The target is a Fic/DOC family protein from Cytophagales.

Target sequence: MTPAGNHNEVLPNLLGLKSAEEIGLAEFDGFLRAEIYLTERLTNRTKFNTAYILKLHKLSLAHLYAFAGKYRDVNISKGGFPFASARFLPETMKAFEEEILAALPNSYADKNSLIKDVASVHGEFLFIHPFREGNGRTARVLANLMAI

Starting minibinder sequence: GKRKRKYRKYSRKDKLELAEIIVEDYKEYKEEVKLGAEKIRRRYNRNFPDNSPDDDDDDDEEDEDILFQLDKQLKLQEEVLRVTVKLLLEADE

Structure prediction before any mutation:
């Protein structure tokens, strides 16, 4: 991961935390609380669209980061793999919504079809990496919510 | 145009690199869950208090539900990981 895309101890945060361990715990707690909150509000009419993903990210990280619930405006990479261009993230996420998220059925006849769709969403979201931080955790919580 | 860019045709190299990233992210997540669950279990063992007890009774019931949800989430995430990696590693579908 490049220094611009991943600084394990240096991202500014709203709590003034300085250690990677403190920040990691605050992130874990935020995502756990957001997942519980959203799980309690799931219905068969819930739509897993980009607005839902932004809401999930904001609920999870607003206590810690000012960028919570917003697409990143910087390019990021991991291990030399460049994620989607920040300049075109709104268009990229709109295409993701139109091509994959909007095609998701409201219910599944079998578990294999559900898991295949969850995996397709998971892989594409992670190809894009639309946030400054929290992409992995957002992807995992979204997968949990879709599978309920 | 008619030609849809909607089919994201990632190269085999890109799919392999993403699969590696996803596996490494899962390993980090599994460690985070272990550490978080250990912290919660210490709160549940409050009947035998250590140096800094927390005695809020409502927290005990929430903590048990959280531990159950974390275990369920780990099992689901392993299945999603396996299928995601399988889809990425298959040549063209």
């Amino acid at each position: 991961m490049t220094p611009a895309g991943n600084h394990n101890e240096v991202l500014p945060n709203l709590l003034g935390l300085k250690s990677a361990e403190e920040i990691g715990l605050a992130e874990f707690d935020g995502f756990l609380r957001a997942e519980i909150y959203l799980t309690e509000r799931l219905t068969n009419r819930t739509k897993f669209n980009t607005a839902y993903i932004l809401k999930l990210h904001k609920l999870s990280l607003a206590h810690l980061y000012a960028f919570a619930g917003k697409y990143r405006d910087v390019n990021i990479s991991k291990g030399g793999f460049p994620f989607a261009s920040a300049r075109f993230l709104p268009e990229t996420m709109k295409a993701f919504e139109e091509e994959i998220l909007a095609a998701l059925p409201n219910s599944y006849a079998d578990k294999n079809s559900l898991i295949k769709d969850v995996a397709s969403v998971h892989g594409e979201f992670l190809f894009i990496h639309p946030f400054r931080e929290g992409n992995g955790r957002t992807a995992r919580v979204l997968a949990n919510l879709m599978a309920i | 145009g008619k030609r849809k860019r909607k089919y994201r045709k990632y190269s085999r190299k890109d799919k392999l690199e993403l699969a590696e990233i996803i596996v490494e992210d899962y390993k980090e997540y599994k460690e985070e869950v272990k550490l978080g669950a250990e912290k919660i279990r210490r709160r549940y063992n409050r009947n035998f208090p250590d140096n800094s007890p927390d005695d809020d009774d409502d927290d005990d019931e929430e903590d048990e539900d959280i531990l159950f949800q974390l275990d369920k989430q780990l099992k689901l995430q392993e299945e999603v990981l396996r299928v995601t990696v399988k889809l990425l590693l298959e040549a063209d579908e």

All structures and binding effects here come from computational prediction of the interface, and none is measured.

## Mutant 1

The substitutions p.Lys15Arg/p.Leu18Ile/p.Val80Tyr are predicted to weaken binding. In the binder's first helix, Arg15 only grazes target Phe127, and Ile18 trades target Leu126 for Phe81. In the second helix, Tyr80 keeps valine's contacts with target Val118 and His122 and adds Ile115 and Ala143, but binder Gln77 loses its hydrogen bond to the target's Arg140 backbone. The ring may crowd this site, though it is not tested alone.

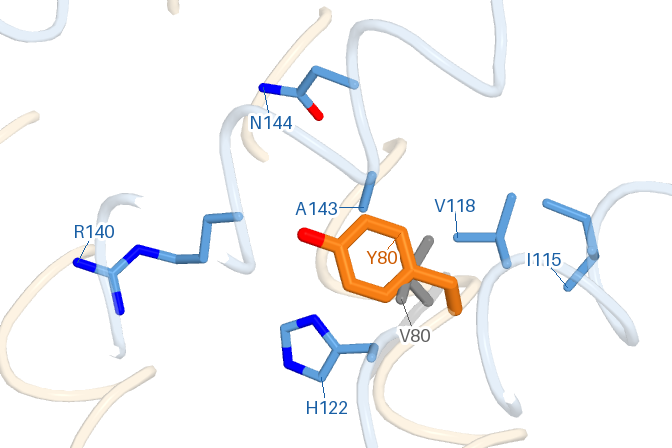
Position 80 with p.Val80Tyr, old side chain gray and new orange, beside target Ile115, Val118, His122 and Ala143 in blue. The close-ups each come from a single predicted structure, whose polar contacts are dashed; only those that persist from model to model count as bonds in the text.

## Mutant 2

With p.Leu18Thr/p.Ile21Phe/p.Glu79Ala, the modelled interaction suffers badly, and no reliable complex emerges. In the starting design, binder Leu18 covers target Leu126 and Phe127, Ile21 lies against target Lys78 and Phe81, and Glu79 pairs with target Lys111. Added polarity, added bulk and a missing charge could each contribute.

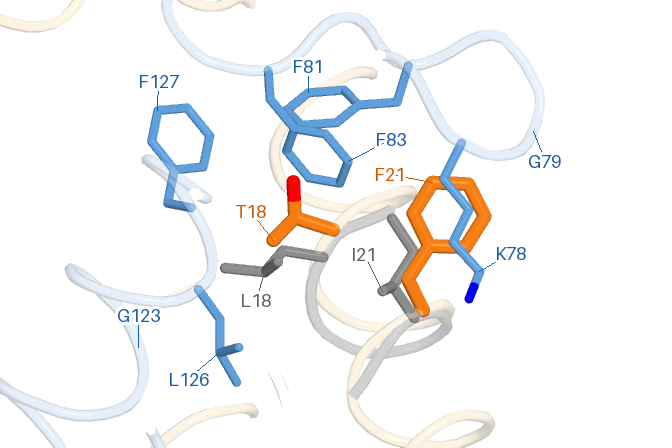
The substitutions p.Ile21Phe and p.Leu18Thr near target Lys78, Phe81, Leu126 and Phe127.

## Mutant 3

The predicted affinity of p.Arg8Leu/p.Asp14Trp/p.Gln77His trails that of the current lead, still the starting design. Loop position 8 has no stable contact either way, Trp14 adds target Pro82 to its Phe81 contact, and His77 preserves glutamine's hydrogen bonds to target Arg140 and Asn144. The binder shifts, however, and its Ile66 and Leu76 lose target Leu32 and Asn144, respectively. That reseating may explain the decline.

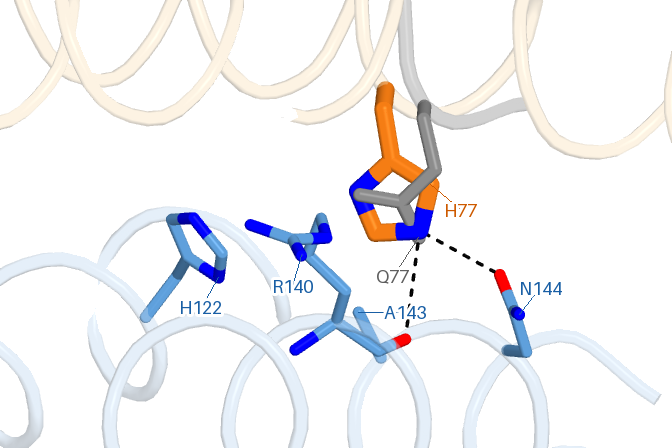
The p.Gln77His site with target His122, Arg140 and Asn144.

## Mutant 4

Relative to the current lead, p.Leu18Asp/p.Ile66Val is expected to bind far worse, with no dependable placement on the target. Valine trims a second-helix contact with target Leu32 and Ile36. Aspartate is the likelier problem, since burying a carboxylate against target Leu126 and Phe127 would strip its water without offering a partner.

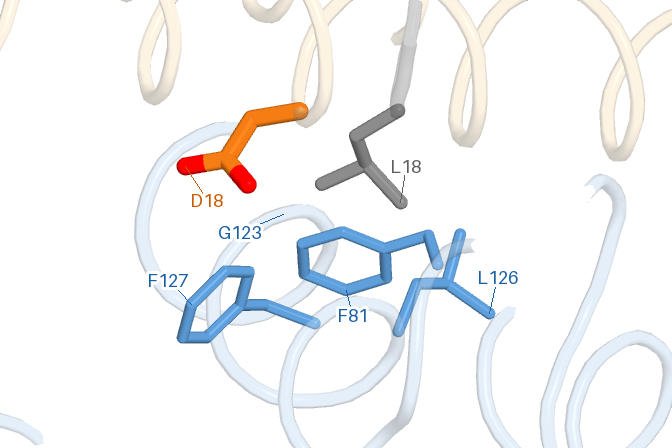
The substitution p.Leu18Asp beside target Phe81, Leu126 and Phe127.

## Mutant 5

The p.Ile22Phe/p.Gln73Asn variant gains predicted affinity and becomes the current lead. Binder Phe22 keeps isoleucine's contact with target Leu126 and extends over Gly123, where the absence of a side chain plausibly leaves room for a ring. The shorter Asn73 still hydrogen-bonds to target Glu35 and rests on Asn144. Binder Asp25 also switches its salt bridge from target Lys78 to Arg140. Better packing is an attractive explanation, but the substitutions are not separated.

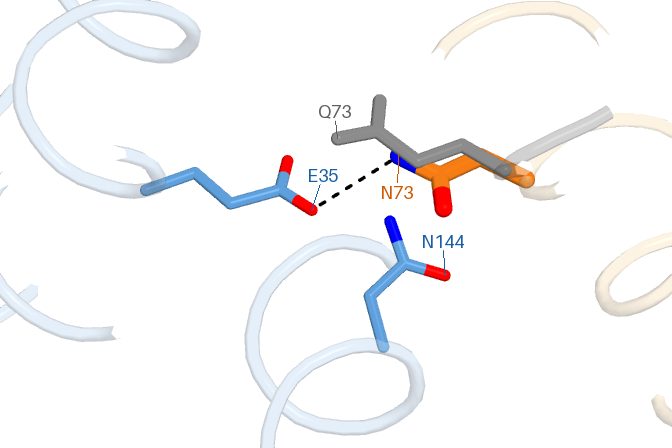
The p.Gln73Asn site with target Glu35 and Asn144.

## Mutant 6

In the model, p.Arg3Lys leaves the binder about as potent as the current lead and is not retained. Arginine in this N-terminal loop has no persistent partner, and lysine keeps the charge while merely brushing target Glu99.

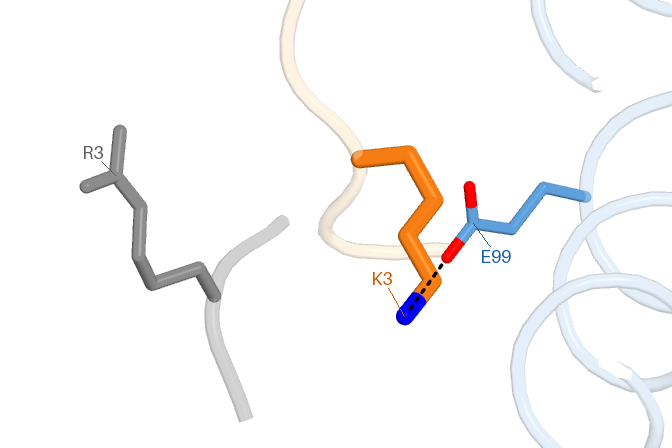
The substitution p.Arg3Lys near target Glu99, with the old binder overlaid on the new pose.

## Mutant 7

On its own, p.Glu32Asp weakens computed binding. Glu32, in the binder's first helix, forms a salt bridge with target Arg137 and packs against both that residue and Phe28. Aspartate preserves the bridge but loses the packing, while binder Asp25 returns from target Arg140 to Lys78. Glutamate's extra methylene appears to matter even when the charge is satisfied.

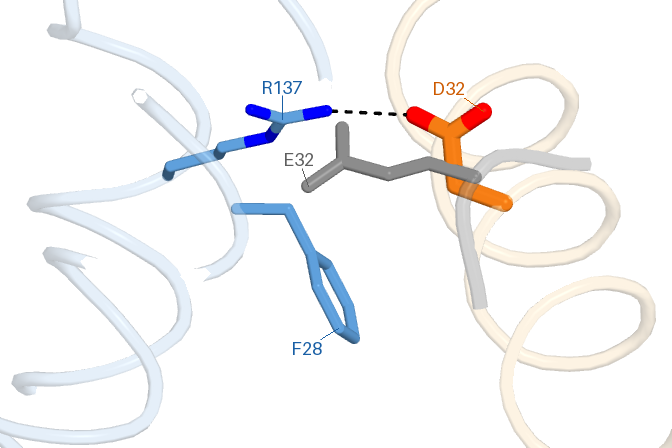
The p.Glu32Asp site with target Phe28 and Arg137.

## Mutant 8

For p.Arg5Glu/p.Tyr10Phe/p.Asn73Pro, the predicted interaction suffers severely, leaving no credible pose. In the binder's loop, Arg5 has no regular partner, and phenylalanine retains the ring that Tyr10 lays on target Phe127. I suspect Pro73 most, because it removes the side chain that hydrogen-bonds to target Glu35 and probably distorts the second helix.

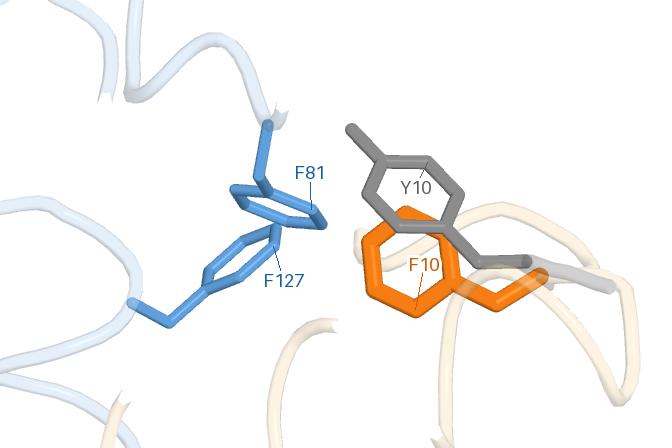
The substitution p.Tyr10Phe beside target Phe81 and Phe127.

## Mutant 9

The affinity expected from p.Val83Pro falls far below that of the current lead, and the complex cannot be placed with confidence. Binder Val83 sits against target Ile115 and Ala119. Proline is similar in size but lacks the backbone NH that sustains a helix, so it likely disrupts this stretch of the binding face.

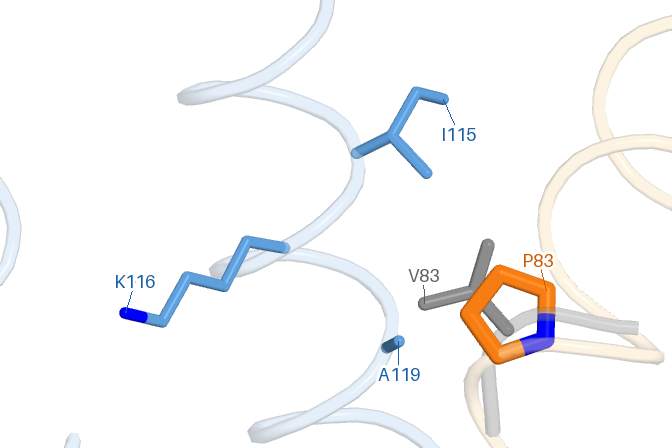
The p.Val83Pro site with target Ile115, Lys116 and Ala119.

## Mutant 10

Compared with the current lead, p.Arg3Lys/p.Arg5Ile/p.Glu32Asp is predicted to bind less well. In the previously unengaged loop positions, binder Lys3 meets target Glu99 and Ile5 skims Glu124. Asp32 again keeps its bridge to target Arg137 while giving up the packing there and on Phe28. Since it is unfavorable alone, it could account for this result.

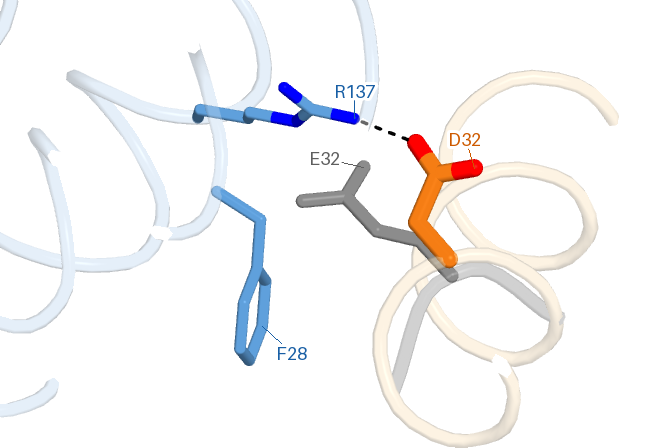
The substitution p.Glu32Asp beside target Phe28 and Arg137.

## Mutant 11

The p.Leu18Val/p.Ile21Thr/p.Phe22Ile variant loses modelled affinity. Binder Val18 still reaches target Phe81 and Phe127, but Thr21 gives up Phe81 and Phe83, keeping only Lys78. Restoring Ile22 uncovers target Gly123. Together, these smaller side chains seem to leave the first helix's hydrophobic face underfilled.

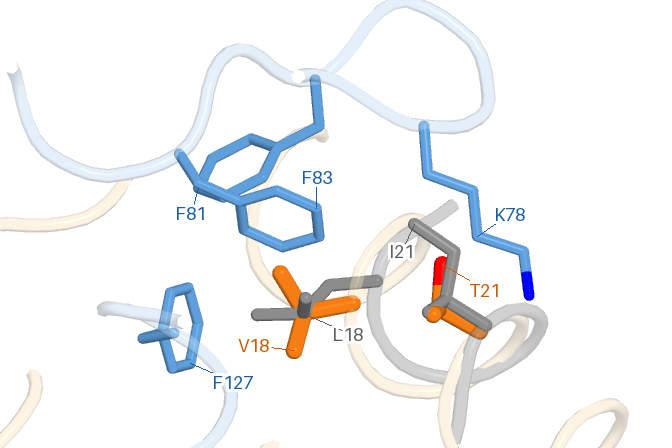
The substitutions p.Leu18Val and p.Ile21Thr with target Lys78, Phe81, Phe83 and Phe127.

## Mutant 12

With p.Lys2Arg, the binder is expected to be roughly as potent as the current lead, which stays in place. Neither basic side chain settles on the target, consistent with an exposed loop position.

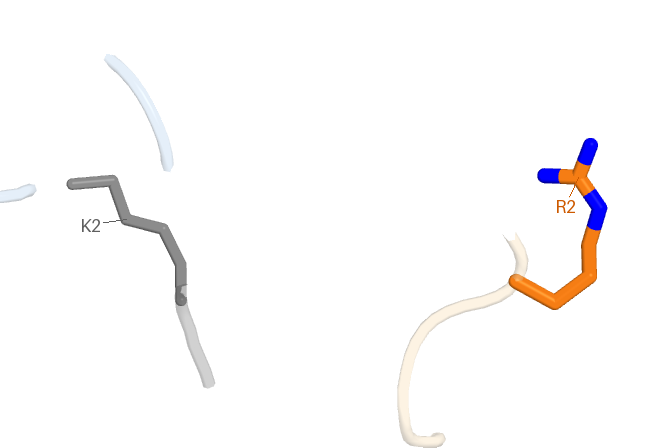
The p.Lys2Arg site, old binder overlaid on the new pose, with no target residue close enough to draw.

## Mutant 13

The substitution p.Thr84Glu strengthens predicted binding and is carried forward. Thr84, in the binder's second helix, touches target His122 and hydrogen-bonds to the Ala119 backbone. Glutamate gives up that bond but packs along both residues and hydrogen-bonds to His122 and the Gly123 backbone. Its longer reach and accepting oxygens appear to suit the histidine.

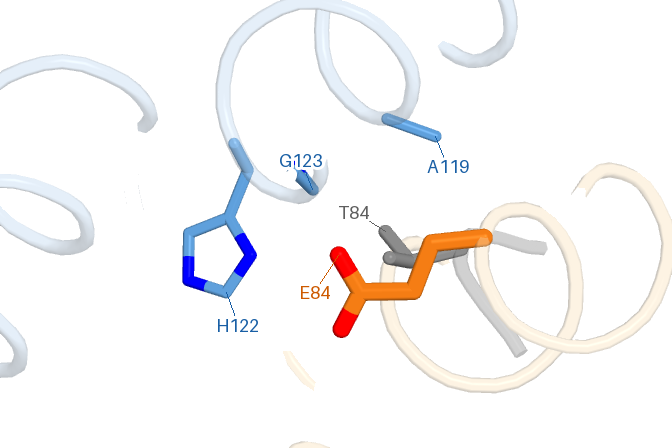
The p.Thr84Glu site with target Ala119, His122 and Gly123.

## Mutant 14

With p.Arg5Ile/p.Gln69Leu/p.Leu88Ile, the computed interaction benefits, making this the current lead. None of the replaced residues holds a lasting contact. Binder Ile5 now lies on target Ile100 and Asp117, while neighboring Tyr7 and Arg8 settle on target Ser120 and Phe127. In the second helix, Leu69 lightly touches target Leu32, Glu35 and Ile36, and Ile88 stays clear. Glu84 loses its bond to target Gly123. Loop anchoring may help, but Ile5 is not isolated and makes no such contacts in mutant 10.

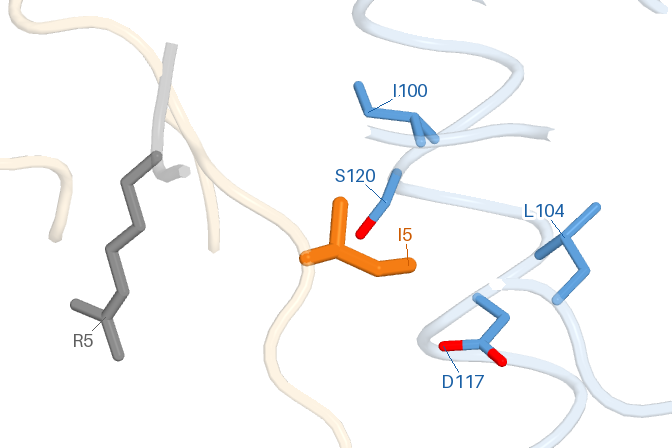
The substitution p.Arg5Ile near target Ile100 and Asp117, with the old binder overlaid on the new pose.

## Mutant 15

The predicted affinity of p.Asp25Val/p.Gln77Ile/p.Glu84Gln trails that of the current lead by a wide margin. Binder Val25 still touches target Leu126 but cannot form the salt bridge to Arg140. Ile77 stays against Arg140 without glutamine's hydrogen bonds to it and to target Asn144. Gln84 retains the bond to target His122. Removing polar partners from Arg140 may be costly, although the shares of blame are unresolved.

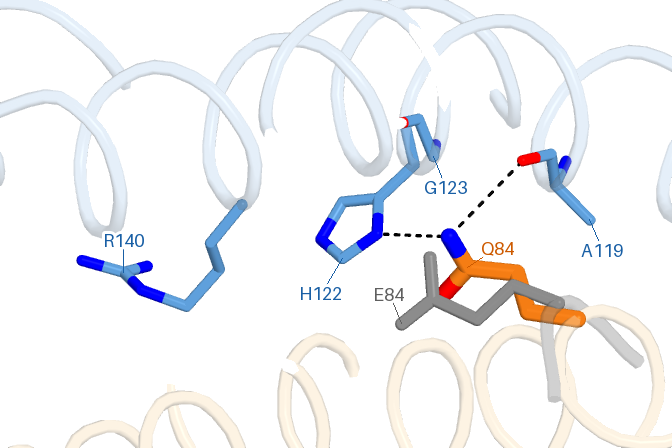
The p.Glu84Gln site with target Ala119, His122, Gly123 and Arg140.

## Mutant 16

Relative to the current lead, p.Gln77Ala is predicted to bind about the same and is not adopted. Alanine remains against target Arg140 but forfeits the hydrogen bonds to it and Asn144, and several of the binder's loop contacts also lapse. Those bonds therefore look dispensable here. Mutant 15's decline more likely involves the lost acids or isoleucine's branched shape.

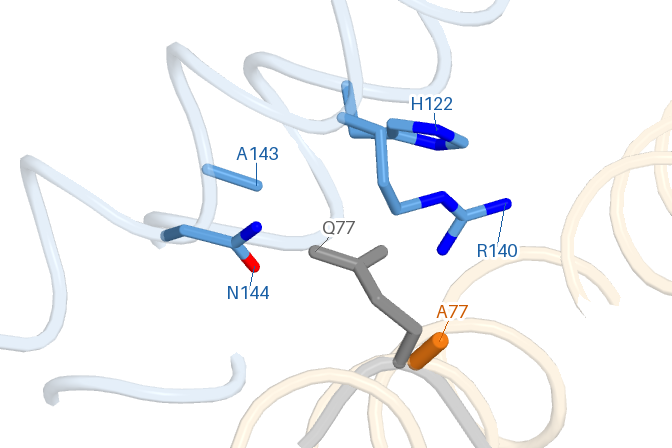
The substitution p.Gln77Ala beside target His122, Arg140 and Asn144.

## What the target wants

The best design is mutant 14, carrying p.Arg5Ile/p.Ile22Phe/p.Gln69Leu/p.Gln73Asn/p.Thr84Glu/p.Leu88Ile. It has a confidently modelled interface and is predicted to bind far better than the starting design.

Final sequence: GKRKIKYRKYSRKDKLELAEIFVEDYKEYKEEVKLGAEKIRRRYNRNFPDNSPDDDDDDDEEDEDILFLLDKNLKLQEEVLRVEVKLILEADE

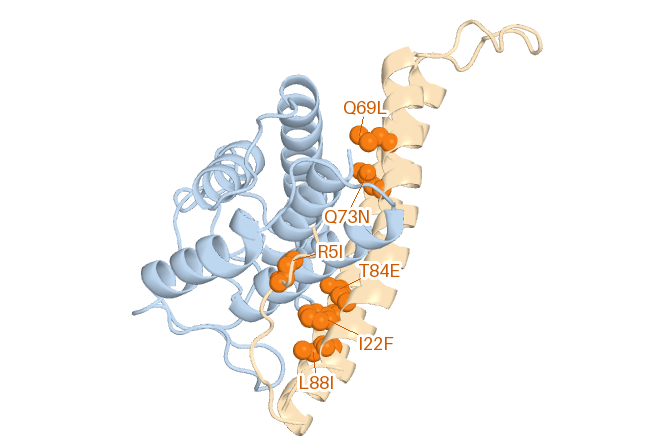
The final complex, target pale blue and binder pale orange, with side chains that differ from the start as orange spheres.

The predictions favor a well-filled hydrophobic face on the binder's first helix, with Leu18 and Ile21 against the target's Phe81, Phe83 and Phe127 cluster, and Phe22 over target Gly123 and Leu126. On the second helix, they favor compact Val80 and Val83 along the target surface from Ile115 to His122. Nonpolar Ile5 may add a loop anchor.

Among polar residues, the clearest predicted preferences are for glutamate at binder position 32, reaching target Arg137 and Phe28, and at 84, reaching target His122. Binder Asp25 against target Arg140, Asn73 against Glu35 and Glu79 against Lys111 are worth keeping, though none is tested alone. Position 77 tolerates alanine, and positions 2 and 3 accept either lysine or arginine.

The models disfavor proline in the second helix and a shortened acid at 32. Evidence from combined substitutions also argues against polar residues at 18 and 21, a bulky ring at 80, and stripping the polar partners from target Arg140.